The target is the tail terminator protein from Mycobacteriaceae.

Target sequence: MSRAAVLDLLRNDAELAALGTSTGWPPLVIVPNFEADQLPSKGAFVVVCWRHTDFEETVQENAERHIEIYFHVPVALSTDFGRIDNMIDRVDEIFAAVADSPAGVVGGDGYRLNYVGFEGRGPDVTDPGYKTICRQAAYMALSCKVIA

Starting binder sequence: DDEEFEEYIEEFEENGDAEAIEKLVEEFFDDEDEDGEILLDLLNLYKYAVRRYERGGSRYAKAVKRLYKAIIRFLKFLLRRRRRRRRRRRRR

This is the structural model for those sequences.
Amino acid sequence: MSRAAVLDLLRNDAELAALGTSTGWPPLVIVPNFEADQLPSKGAFVVVCWRHTDFEETVQENAERHIEIYFHVPVALSTDFGRIDNMIDRVDEIFAAVADSPAGVVGGDGYRLNYVGFEGRGPDVTDPGYKTICRQAAYMALSCKVIA
Amino acid sequence: DDEEFEEYIEEFEENGDAEAIEKLVEEFFDDEDEDGEILLDLLNLYKYAVRRYERGGSRYAKAVKRLYKAIIRFLKFLLRRRRRRRRRRRRR
Repeated sequence: MSRAAVLDLLRNDAELAALGTSTGWPPLVIVPNFEADQLPSKGAFVVVCWRHTDFEETVQENAERHIEIYFHVPVALSTDFGRIDNMIDRVDEIFAAVADSPAGVVGGDGYRLNYVGFEGRGPDVTDPGYKTICRQAAYMALSCKVIA
Repeated sequence: DDEEFEEYIEEFEENGDAEAIEKLVEEFFDDEDEDGEILLDLLNLYKYAVRRYERGGSRYAKAVKRLYKAIIRFLKFLLRRRRRRRRRRRRR
């Protein structure tokens, strides 16, 4: 599964970047799950978590990965969950377009991402540890190892 | 030649038969051809999604549809490219 392709898709999308910030805010930060105790940003931030990996022996170069993405906005900046909803809607569009190209998205880790499907959204919550409003979105990704 | 290529596309379109595409790649693409590698990667993901769907995994239905469409779109693009190249070689 291509971790790099997923991060690149999100980090390179100008519309998502605009949705994740506002006048006077730091820019949107997108980070992988790394279990840090520190806030990734004083602005909005998105944490991408890779969960379960499925393989089948007959397709060893292919991988199924389950992705959970957590969208955070500090309560000091906004308590409007509509902003998070707009960011999730944009991420859904970014991922839905992956299958439109047969070449997919090739990451620096040598995998070609060919499909990412939306699987659901969690509830609106407040994260007292980070002092943010937060919502989770879940996806399933299919990728192939590229030996080019 | 182009007619045989198109026949494999039609066979896949009618029933999703992965063997048709495997044969197409074997006959029309060299081992090093990037387009052939892309087709086989897509086909392997398609076959995987179909197996999971048939085992009761309704979550894979969307993946099956999107991968099927991606394979067909790419094959038709490749067929159109082949036909353009042959027209430029025509003689009387």

The structures here, and every gain or loss in binding, are computed: they come from a structure prediction model's score for the interface of each variant, and none has been measured.

The first candidate carries L42M, made in the starting design, which is the best design so far. L42M is predicted to weaken binding. L42 lies on the binder's third helix, where it packs against P102 and N114 of the target. Methionine is also nonpolar, but it makes only light contact with both, and the binder's I38 loses its packing on P102 as well. Methionine's more flexible chain probably settles less firmly here. The starting design stays in place.

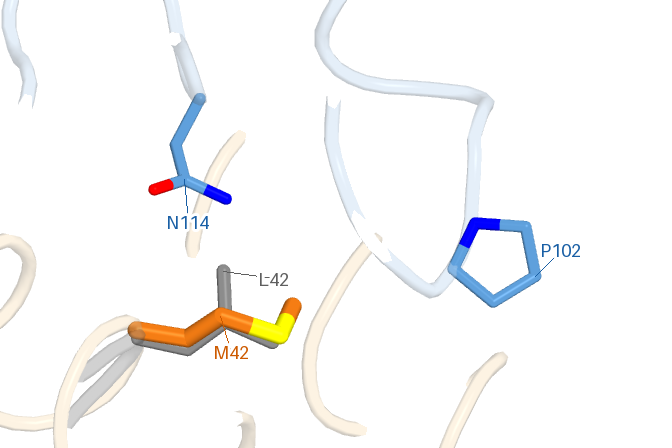
Close-up of L42M beside the target's P102 and N114, with the old side chain in gray, the new one in orange and the target's residues in blue. Throughout, dashed lines are the polar contacts of just the one model drawn; the text goes by what most predictions agree on, which may be fewer bonds.

The second candidate joins D41G on helix 3 to A70Q on helix 4. Once the D41G/A70Q variant is considered, binding of the binder to the target is expected to stay level with the best design so far. D41 forms a salt bridge with the target's R112 and packs on C144; glycine has no side chain to do either and only grazes C144. Q70, longer than alanine, now packs on A99 and P102 of the target. The binder's R52 also loses its salt bridge with E64. The new packing may offset the lost charge pairs, though the pair of mutations cannot show this. Neither is kept.

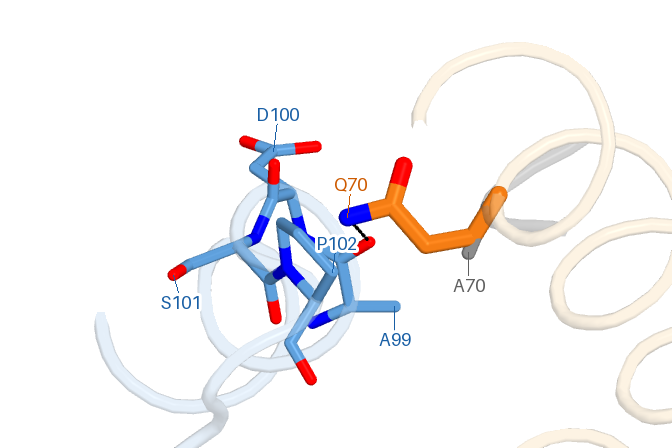
Close-up of A70Q with the target's A99, D100, S101 and P102.

The next candidate makes two like-for-like swaps on helix 4, K62R and K69R. Following K62R/K69R, this binder is predicted to bind the target as tightly as the best design so far. K62 lightly touches the target's Y115 and F118, and R62 does the same while also reaching G117. Position 69 has no lasting contact with the target before or after. Both swaps preserve positive charge, which probably explains why so little changes. The starting design is still the one to beat.

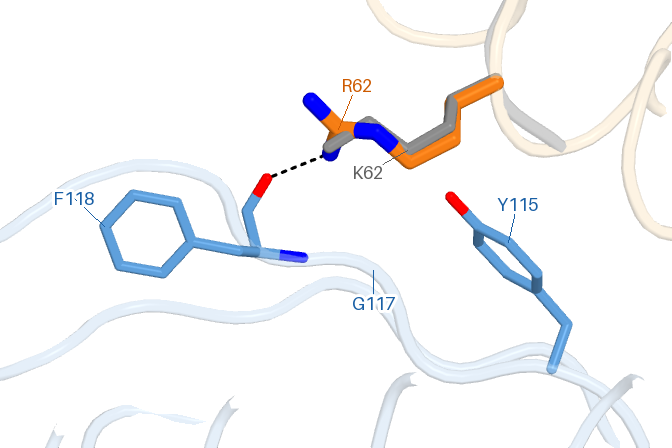
Close-up of K62R with the target's Y115, G117 and F118.

A63G comes next, a mutation that removes a single methyl group from helix 4. Incorporating A63G is predicted to reduce affinity by a large margin. In the best design so far, A63 packs on the target's Y115. With glycine, the model no longer places the residue dependably against the target, so there are no new contacts to compare. Glycine offers no side chain to pack on the tyrosine ring and also tends to loosen helices; either could contribute. Alanine stays.

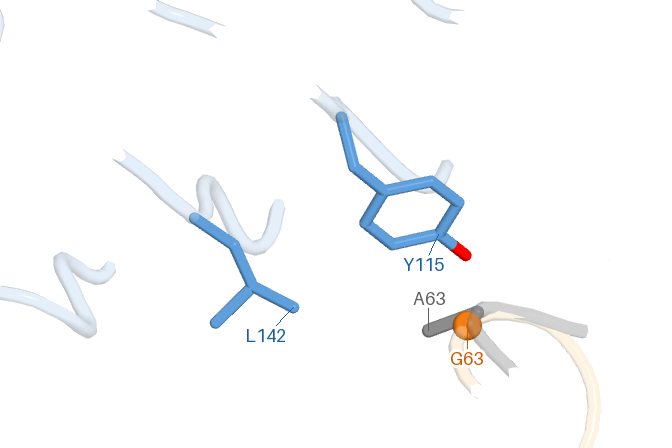
Close-up of A63G with the target's Y115 and L142.

The same position is then taken in the opposite direction with A63Y. A63Y is predicted to weaken binding greatly. The small alanine that packed on the target's Y115 gives way to a bulky aromatic ring, and again the model cannot settle on a reliable placement. The likely reason is size: a side chain that fits beside Y115 as a methyl group leaves little room for a ring. The design is unchanged.

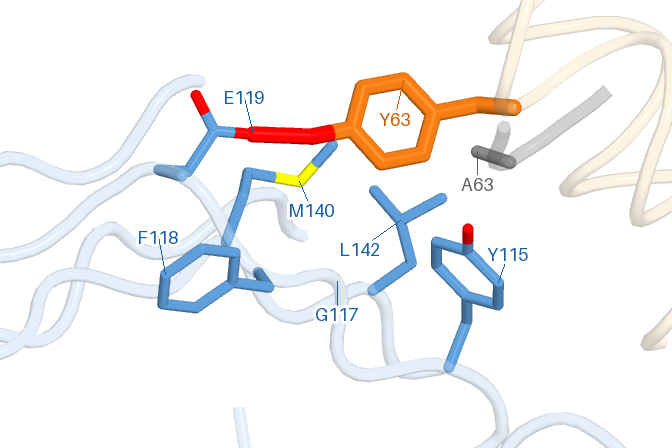
Close-up of A63Y with the target's Y115, G117, F118, E119, M140 and L142.

The next candidate combines N44Q and Y48E, both on helix 3. Once the N44Q/Y48E variant is considered, binding of the binder to the target is expected to decrease greatly relative to the best design so far. N44 has no steady contact with the target. Y48 does more: it hydrogen-bonds to the target's E64 and packs on E64 and L142. Glutamate gives up the aromatic ring and puts a negative charge near the negative E64, a probable source of repulsion. The variant's interface is not predicted reliably, and the two mutations are not separated. Neither is carried forward.

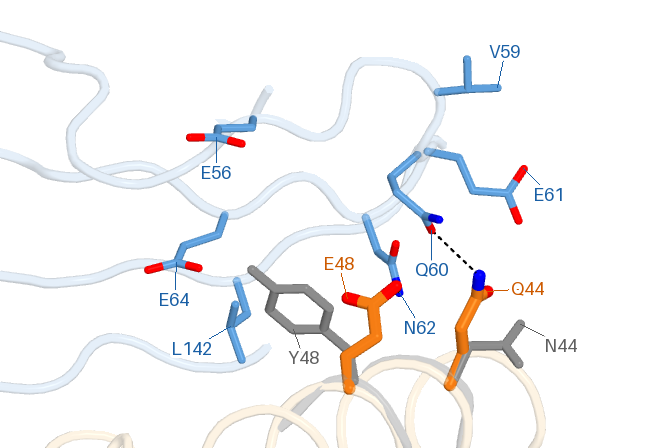
Close-up of N44Q and Y48E with the target's E56, V59, Q60, E61, N62, E64 and L142.

R66K, on helix 4, exchanges one positively charged side chain for another. Following R66K, this binder is predicted to bind the target about as tightly as the best design so far. R66 hydrogen-bonds to the backbone of the target's A96, packs on A99 and Y115, and forms a salt bridge with D100. K66 keeps all of these except the salt bridge, while the binder's R59 gains one with E64. The contacts that survive, perhaps helped by the new one, plausibly hold binding steady. R66 remains.

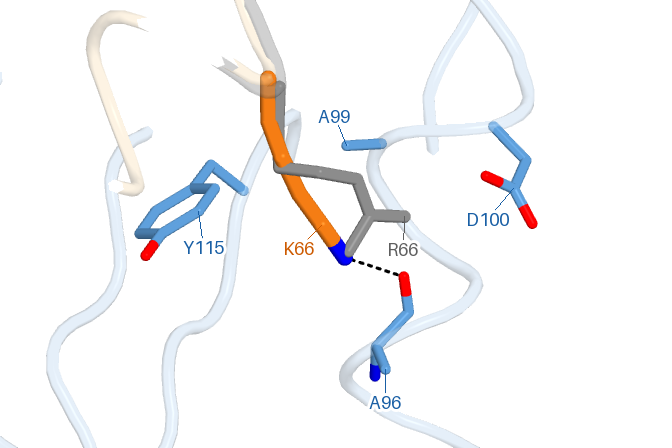
Close-up of R66K with the target's A96, A99, D100 and Y115.

F74Y adds a hydroxyl group to an aromatic ring on helix 4. Incorporating F74Y is not predicted to alter affinity. F74 packs on the target's P102, and so does Y74. The ring that covers the proline is still there, so the added polar group probably matters little. Phenylalanine is retained.

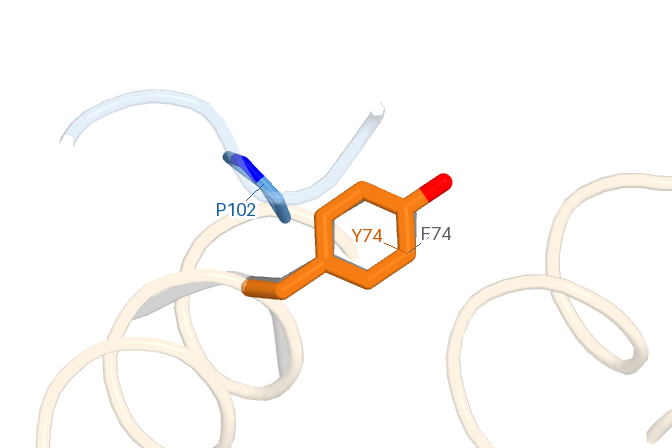
Close-up of F74Y with the target's P102.

D41G now returns, this time without A70Q. D41G is predicted to improve binding. The recorded contacts do not explain why: the binder loses D41's salt bridge with the target's R112, and glycine only brushes C144 where aspartate packed on it. The comparison is still useful. The same mutation joined to A70Q came out level, so A70Q probably cancels the gain when the two are combined. D41G is carried forward, and the best design so far now has glycine at position 41.

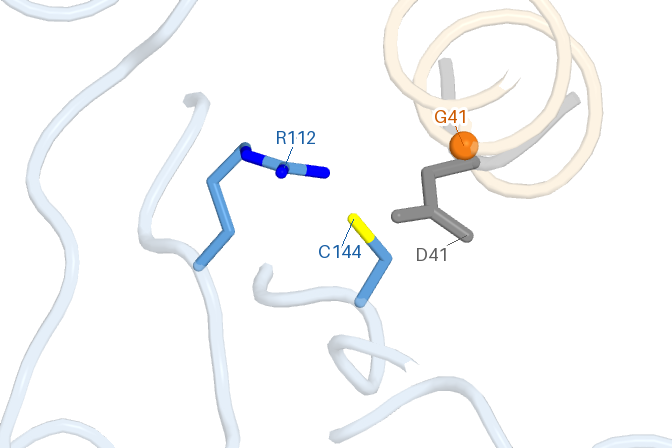
Close-up of D41G with the target's R112 and C144.

On this new background, L42A shortens the side chain that L42M had replaced. Once the L42A variant is considered, binding of the binder to the target is expected to stay level with the best design so far. A42 still packs on the target's P102 but loses N114. Elsewhere, the binder's K62 loses a hydrogen bond to the backbone of F118, and R73 loses a salt bridge with D100. Continued packing on P102 may be what matters most at position 42. L42 stays.

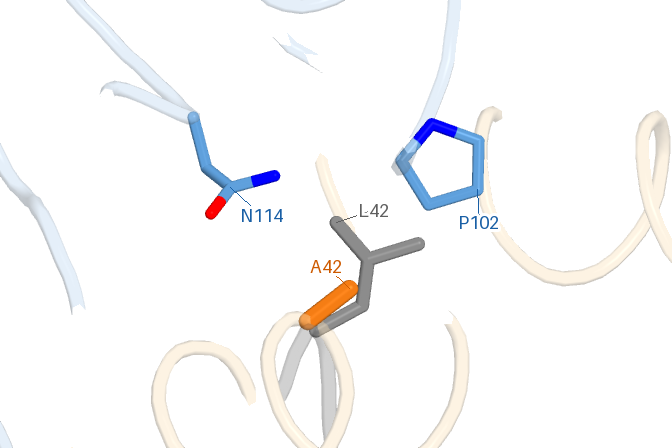
Close-up of L42A with the target's P102 and N114.

The following candidate changes two helix 3 positions at once, I38D and R52Y. Following I38D/R52Y, this binder is predicted to bind the target much less tightly. I38 packs on the target's P102 and A103, and R52 forms salt bridges with D54 and E64. The mutations put a charge where a nonpolar side chain sat and remove a positive charge from beside two acids. Either could be costly, but nothing here separates them, and the variant's own contacts are not predicted reliably. Both are dropped.

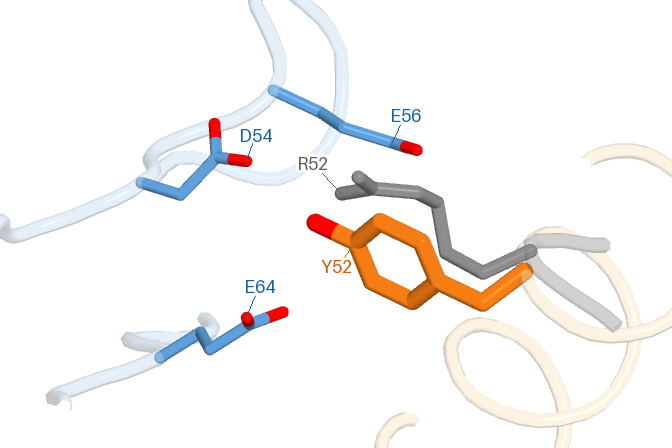
Close-up of R52Y, laid onto the earlier design's pose, with the target's D54, E56 and E64.

L42F and R66Y come together next, bringing an aromatic ring to each of the two facing helices. Incorporating L42F/R66Y is predicted to reduce affinity by a large margin. F42 packs on the target's N114 but no longer on P102. Y66 still packs on A99 and Y115, yet loses the hydrogen bond to the backbone of A96 and the salt bridge with D100. The binder's I38 also leaves P102, and R52 loses its salt bridge with E64. Losing arginine's charge probably hurts, but the share due to each mutation is unknown. The best design so far is unchanged.

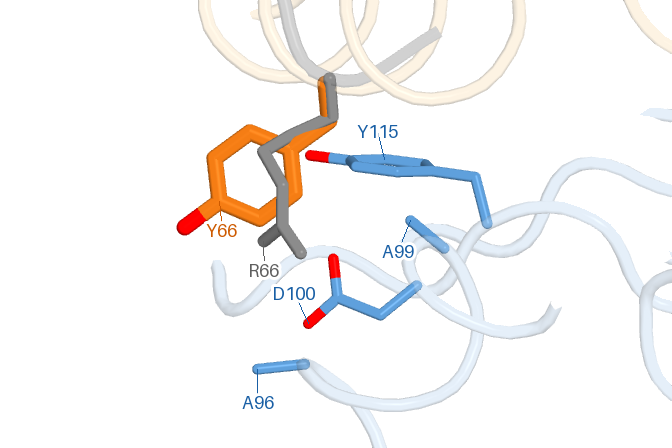
Close-up of R66Y with the target's A96, A99, D100 and Y115.

A63M and L67W enlarge two side chains on helix 4. A63M/L67W is predicted to weaken binding greatly. A63 packs on the target's Y115, while L67 lightly touches N114, Y115 and L142. The model finds no dependable arrangement for the larger pair. Crowding is a reasonable inference, in keeping with A63Y, but this candidate does not show which residue causes the trouble. Both original residues remain.

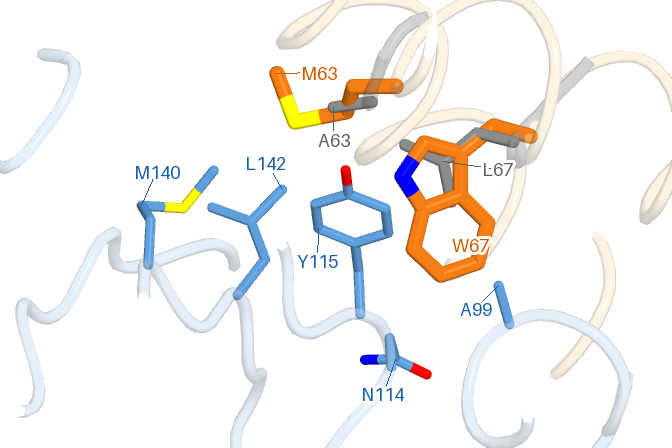
Close-up of A63M and L67W with the target's A99, N114, Y115, M140 and L142.

L42M is tried again, now with G41 beside it. Once the L42M variant is considered, binding of the binder to the target is expected to decrease relative to the best design so far. As before, leucine's packing on the target's P102 and N114 shrinks to light contact. Alanine, though smaller, kept its packing on P102 and held level, so side-chain length alone does not decide the matter; firm contact with the proline is the better clue. Leucine is kept.

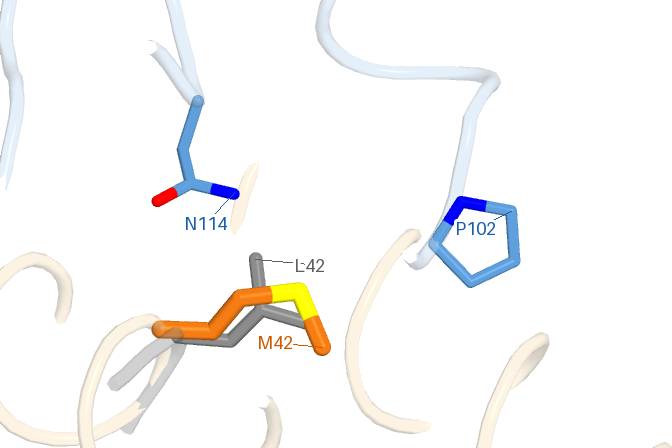
Close-up of L42M, tried on the D41G background, with the target's P102 and N114.

F74Y also gets a second test on the G41 background. Following F74Y, this binder is predicted to bind the target as tightly as the best design so far. Both rings pack on the target's P102, so the earlier reading holds: the hydroxyl group seems neither to help nor to harm. F74 stays for now.

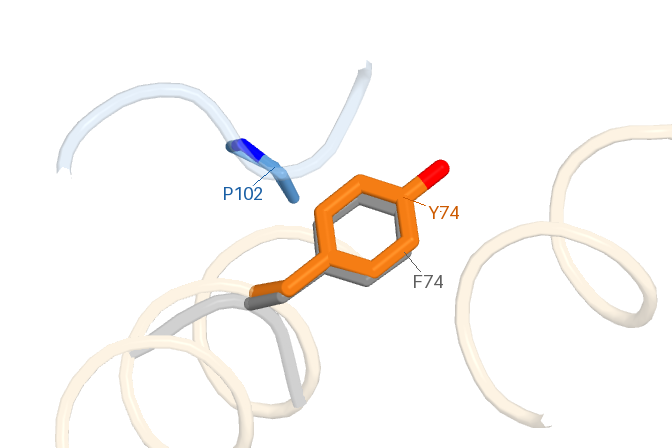
Close-up of F74Y, tried on the D41G background, with the target's P102.

Y48E reappears, paired with R59T on helix 4. Incorporating Y48E/R59T is predicted to reduce affinity by a large margin. Y48 hydrogen-bonds to the target's E64 and packs on E64 and L142; R59 hydrogen-bonds to H66 and forms a salt bridge with E119. The pair adds a negative charge near E64 and removes a positive one near E119, both probably unfavorable. Y48E has now been present in two heavy losses, each time with a different partner, which makes it suspect without isolating it. Neither mutation is kept.

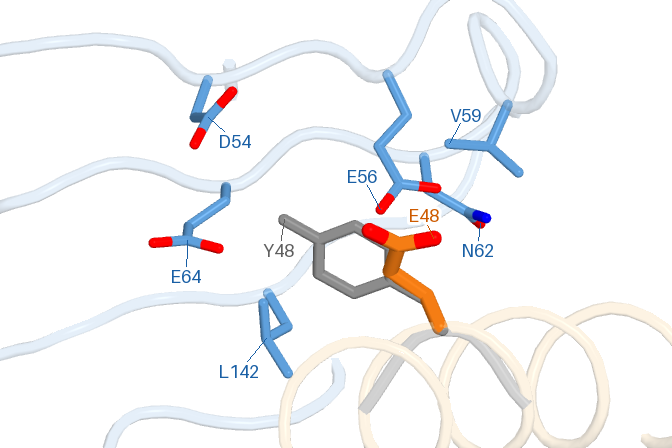
Close-up of Y48E, laid onto the earlier design's pose, with the target's D54, E56, V59, N62, E64 and L142.

The next candidate joins K62E and F74Q, both on helix 4. K62E/F74Q is predicted to improve binding. K62 gives up a hydrogen bond to the backbone of the target's F118, and E62 only skims Y115. Q74 packs on P102 just as phenylalanine did, so the aromatic ring seems unnecessary there. The binder's R59 gains a salt bridge with E64, which may contribute to the gain, but the two mutations are not separated. Both are carried forward, joining D41G in the best design so far.

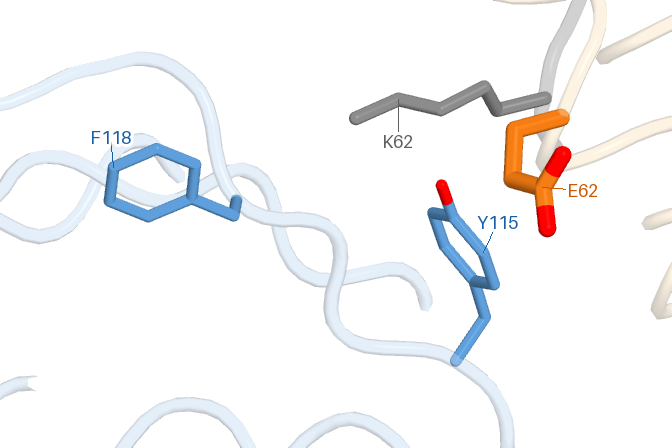
Close-up of K62E with the target's Y115 and F118.

D17S, in a loop, is then combined with F77I on helix 4. Once the D17S/F77I variant is considered, binding of the binder to the target is expected to stay level with the best design so far. Neither original residue has a steady contact with the target. S17 has none either, and I77 just reaches P102. The binder's R52 gains packing and a salt bridge with E56, without a predicted benefit overall. Mutations this far from the main contacts probably have little to disturb. Neither is adopted.

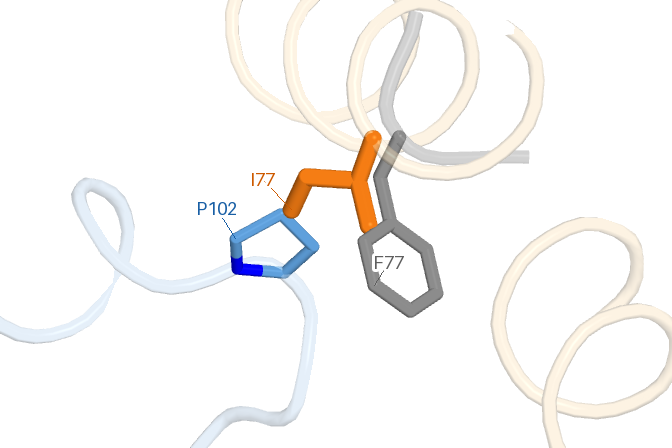
Close-up of F77I with the target's P102.

D17S appears once more, now with R66V. Following D17S/R66V, this binder is predicted to bind the target much less tightly. R66 hydrogen-bonds to the backbone of the target's A96, packs on A99 and Y115, and pairs with D100. Valine is shorter and uncharged, so it can supply neither the hydrogen bond nor the salt bridge. Since D17S was harmless beside F77I, R66V is the likelier cause, although the variant's contacts are not predicted reliably. The best design so far stands.

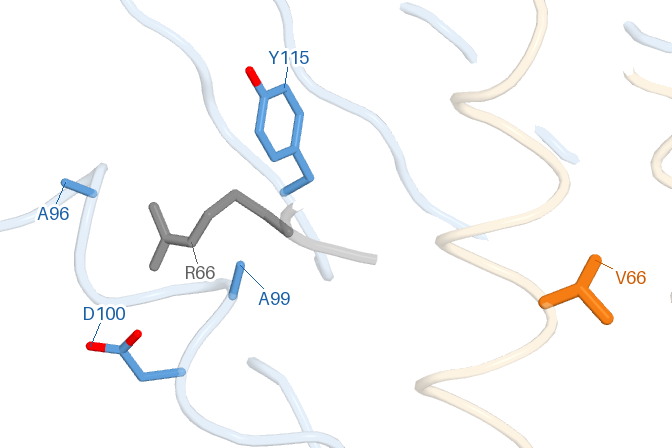
Close-up of R66V, laid onto the earlier design's pose, with the target's A96, A99, D100 and Y115.

The overall best design is therefore the starting binder with D41G, K62E and F74Q, and its predicted binding is far better than that of the start.

Final binder sequence: DDEEFEEYIEEFEENGDAEAIEKLVEEFFDDEDEDGEILLGLLNLYKYAVRRYERGGSRYAEAVKRLYKAIIRQLKFLLRRRRRRRRRRRRR

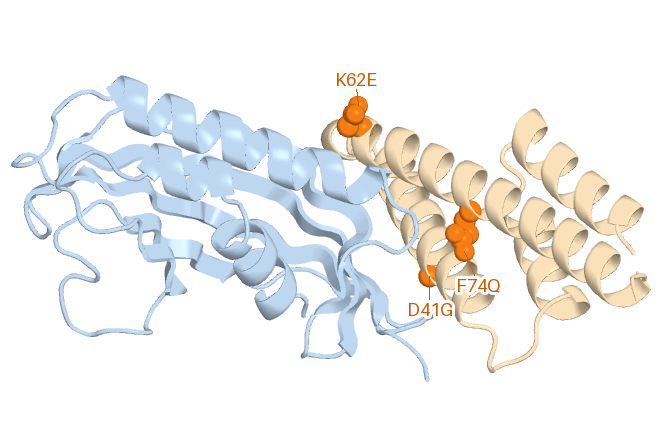
The whole final complex, with the target in pale blue, the binder in pale orange and the side chains that differ from the start as orange spheres.

What the predictions favor for this target is a binder whose two helices place nonpolar side chains, one small residue and several positive charges with some precision. On helix 3, I38 and L42 pack on the target's P102. Position 42 accepts leucine or alanine, while methionine is predicted to be worse; phenylalanine appeared only within a failing pair. L45 packs nearby on N114, L142, S143 and C144, but was never varied.

Position 63 calls for alanine against Y115: glycine is predicted to be too little and tyrosine too much. Position 66 wants a long, positively charged side chain. Arginine and lysine are predicted to serve about equally, whereas tyrosine and valine each appeared in pairs that lost heavily. Position 74 needs to cover P102, but need not be aromatic.

The target's acids, D54, E56, E64, D100 and E119, favor positive partners, supplied in the final design by R51, R52, R59 and R66. Y48 adds a hydrogen bond to E64 and packing on L142, and glutamate in its place looks unwise. Yet not every polar contact earns its keep: losing D41's salt bridge with R112 came with a predicted gain. The things to avoid, then, are added negative charge beside E64, bulk at position 63 and loss of the positive charge at position 66. The separate effects of I38D, R52Y, R59T, L67W, K62E and F74Q remain open, because each was tested only in company.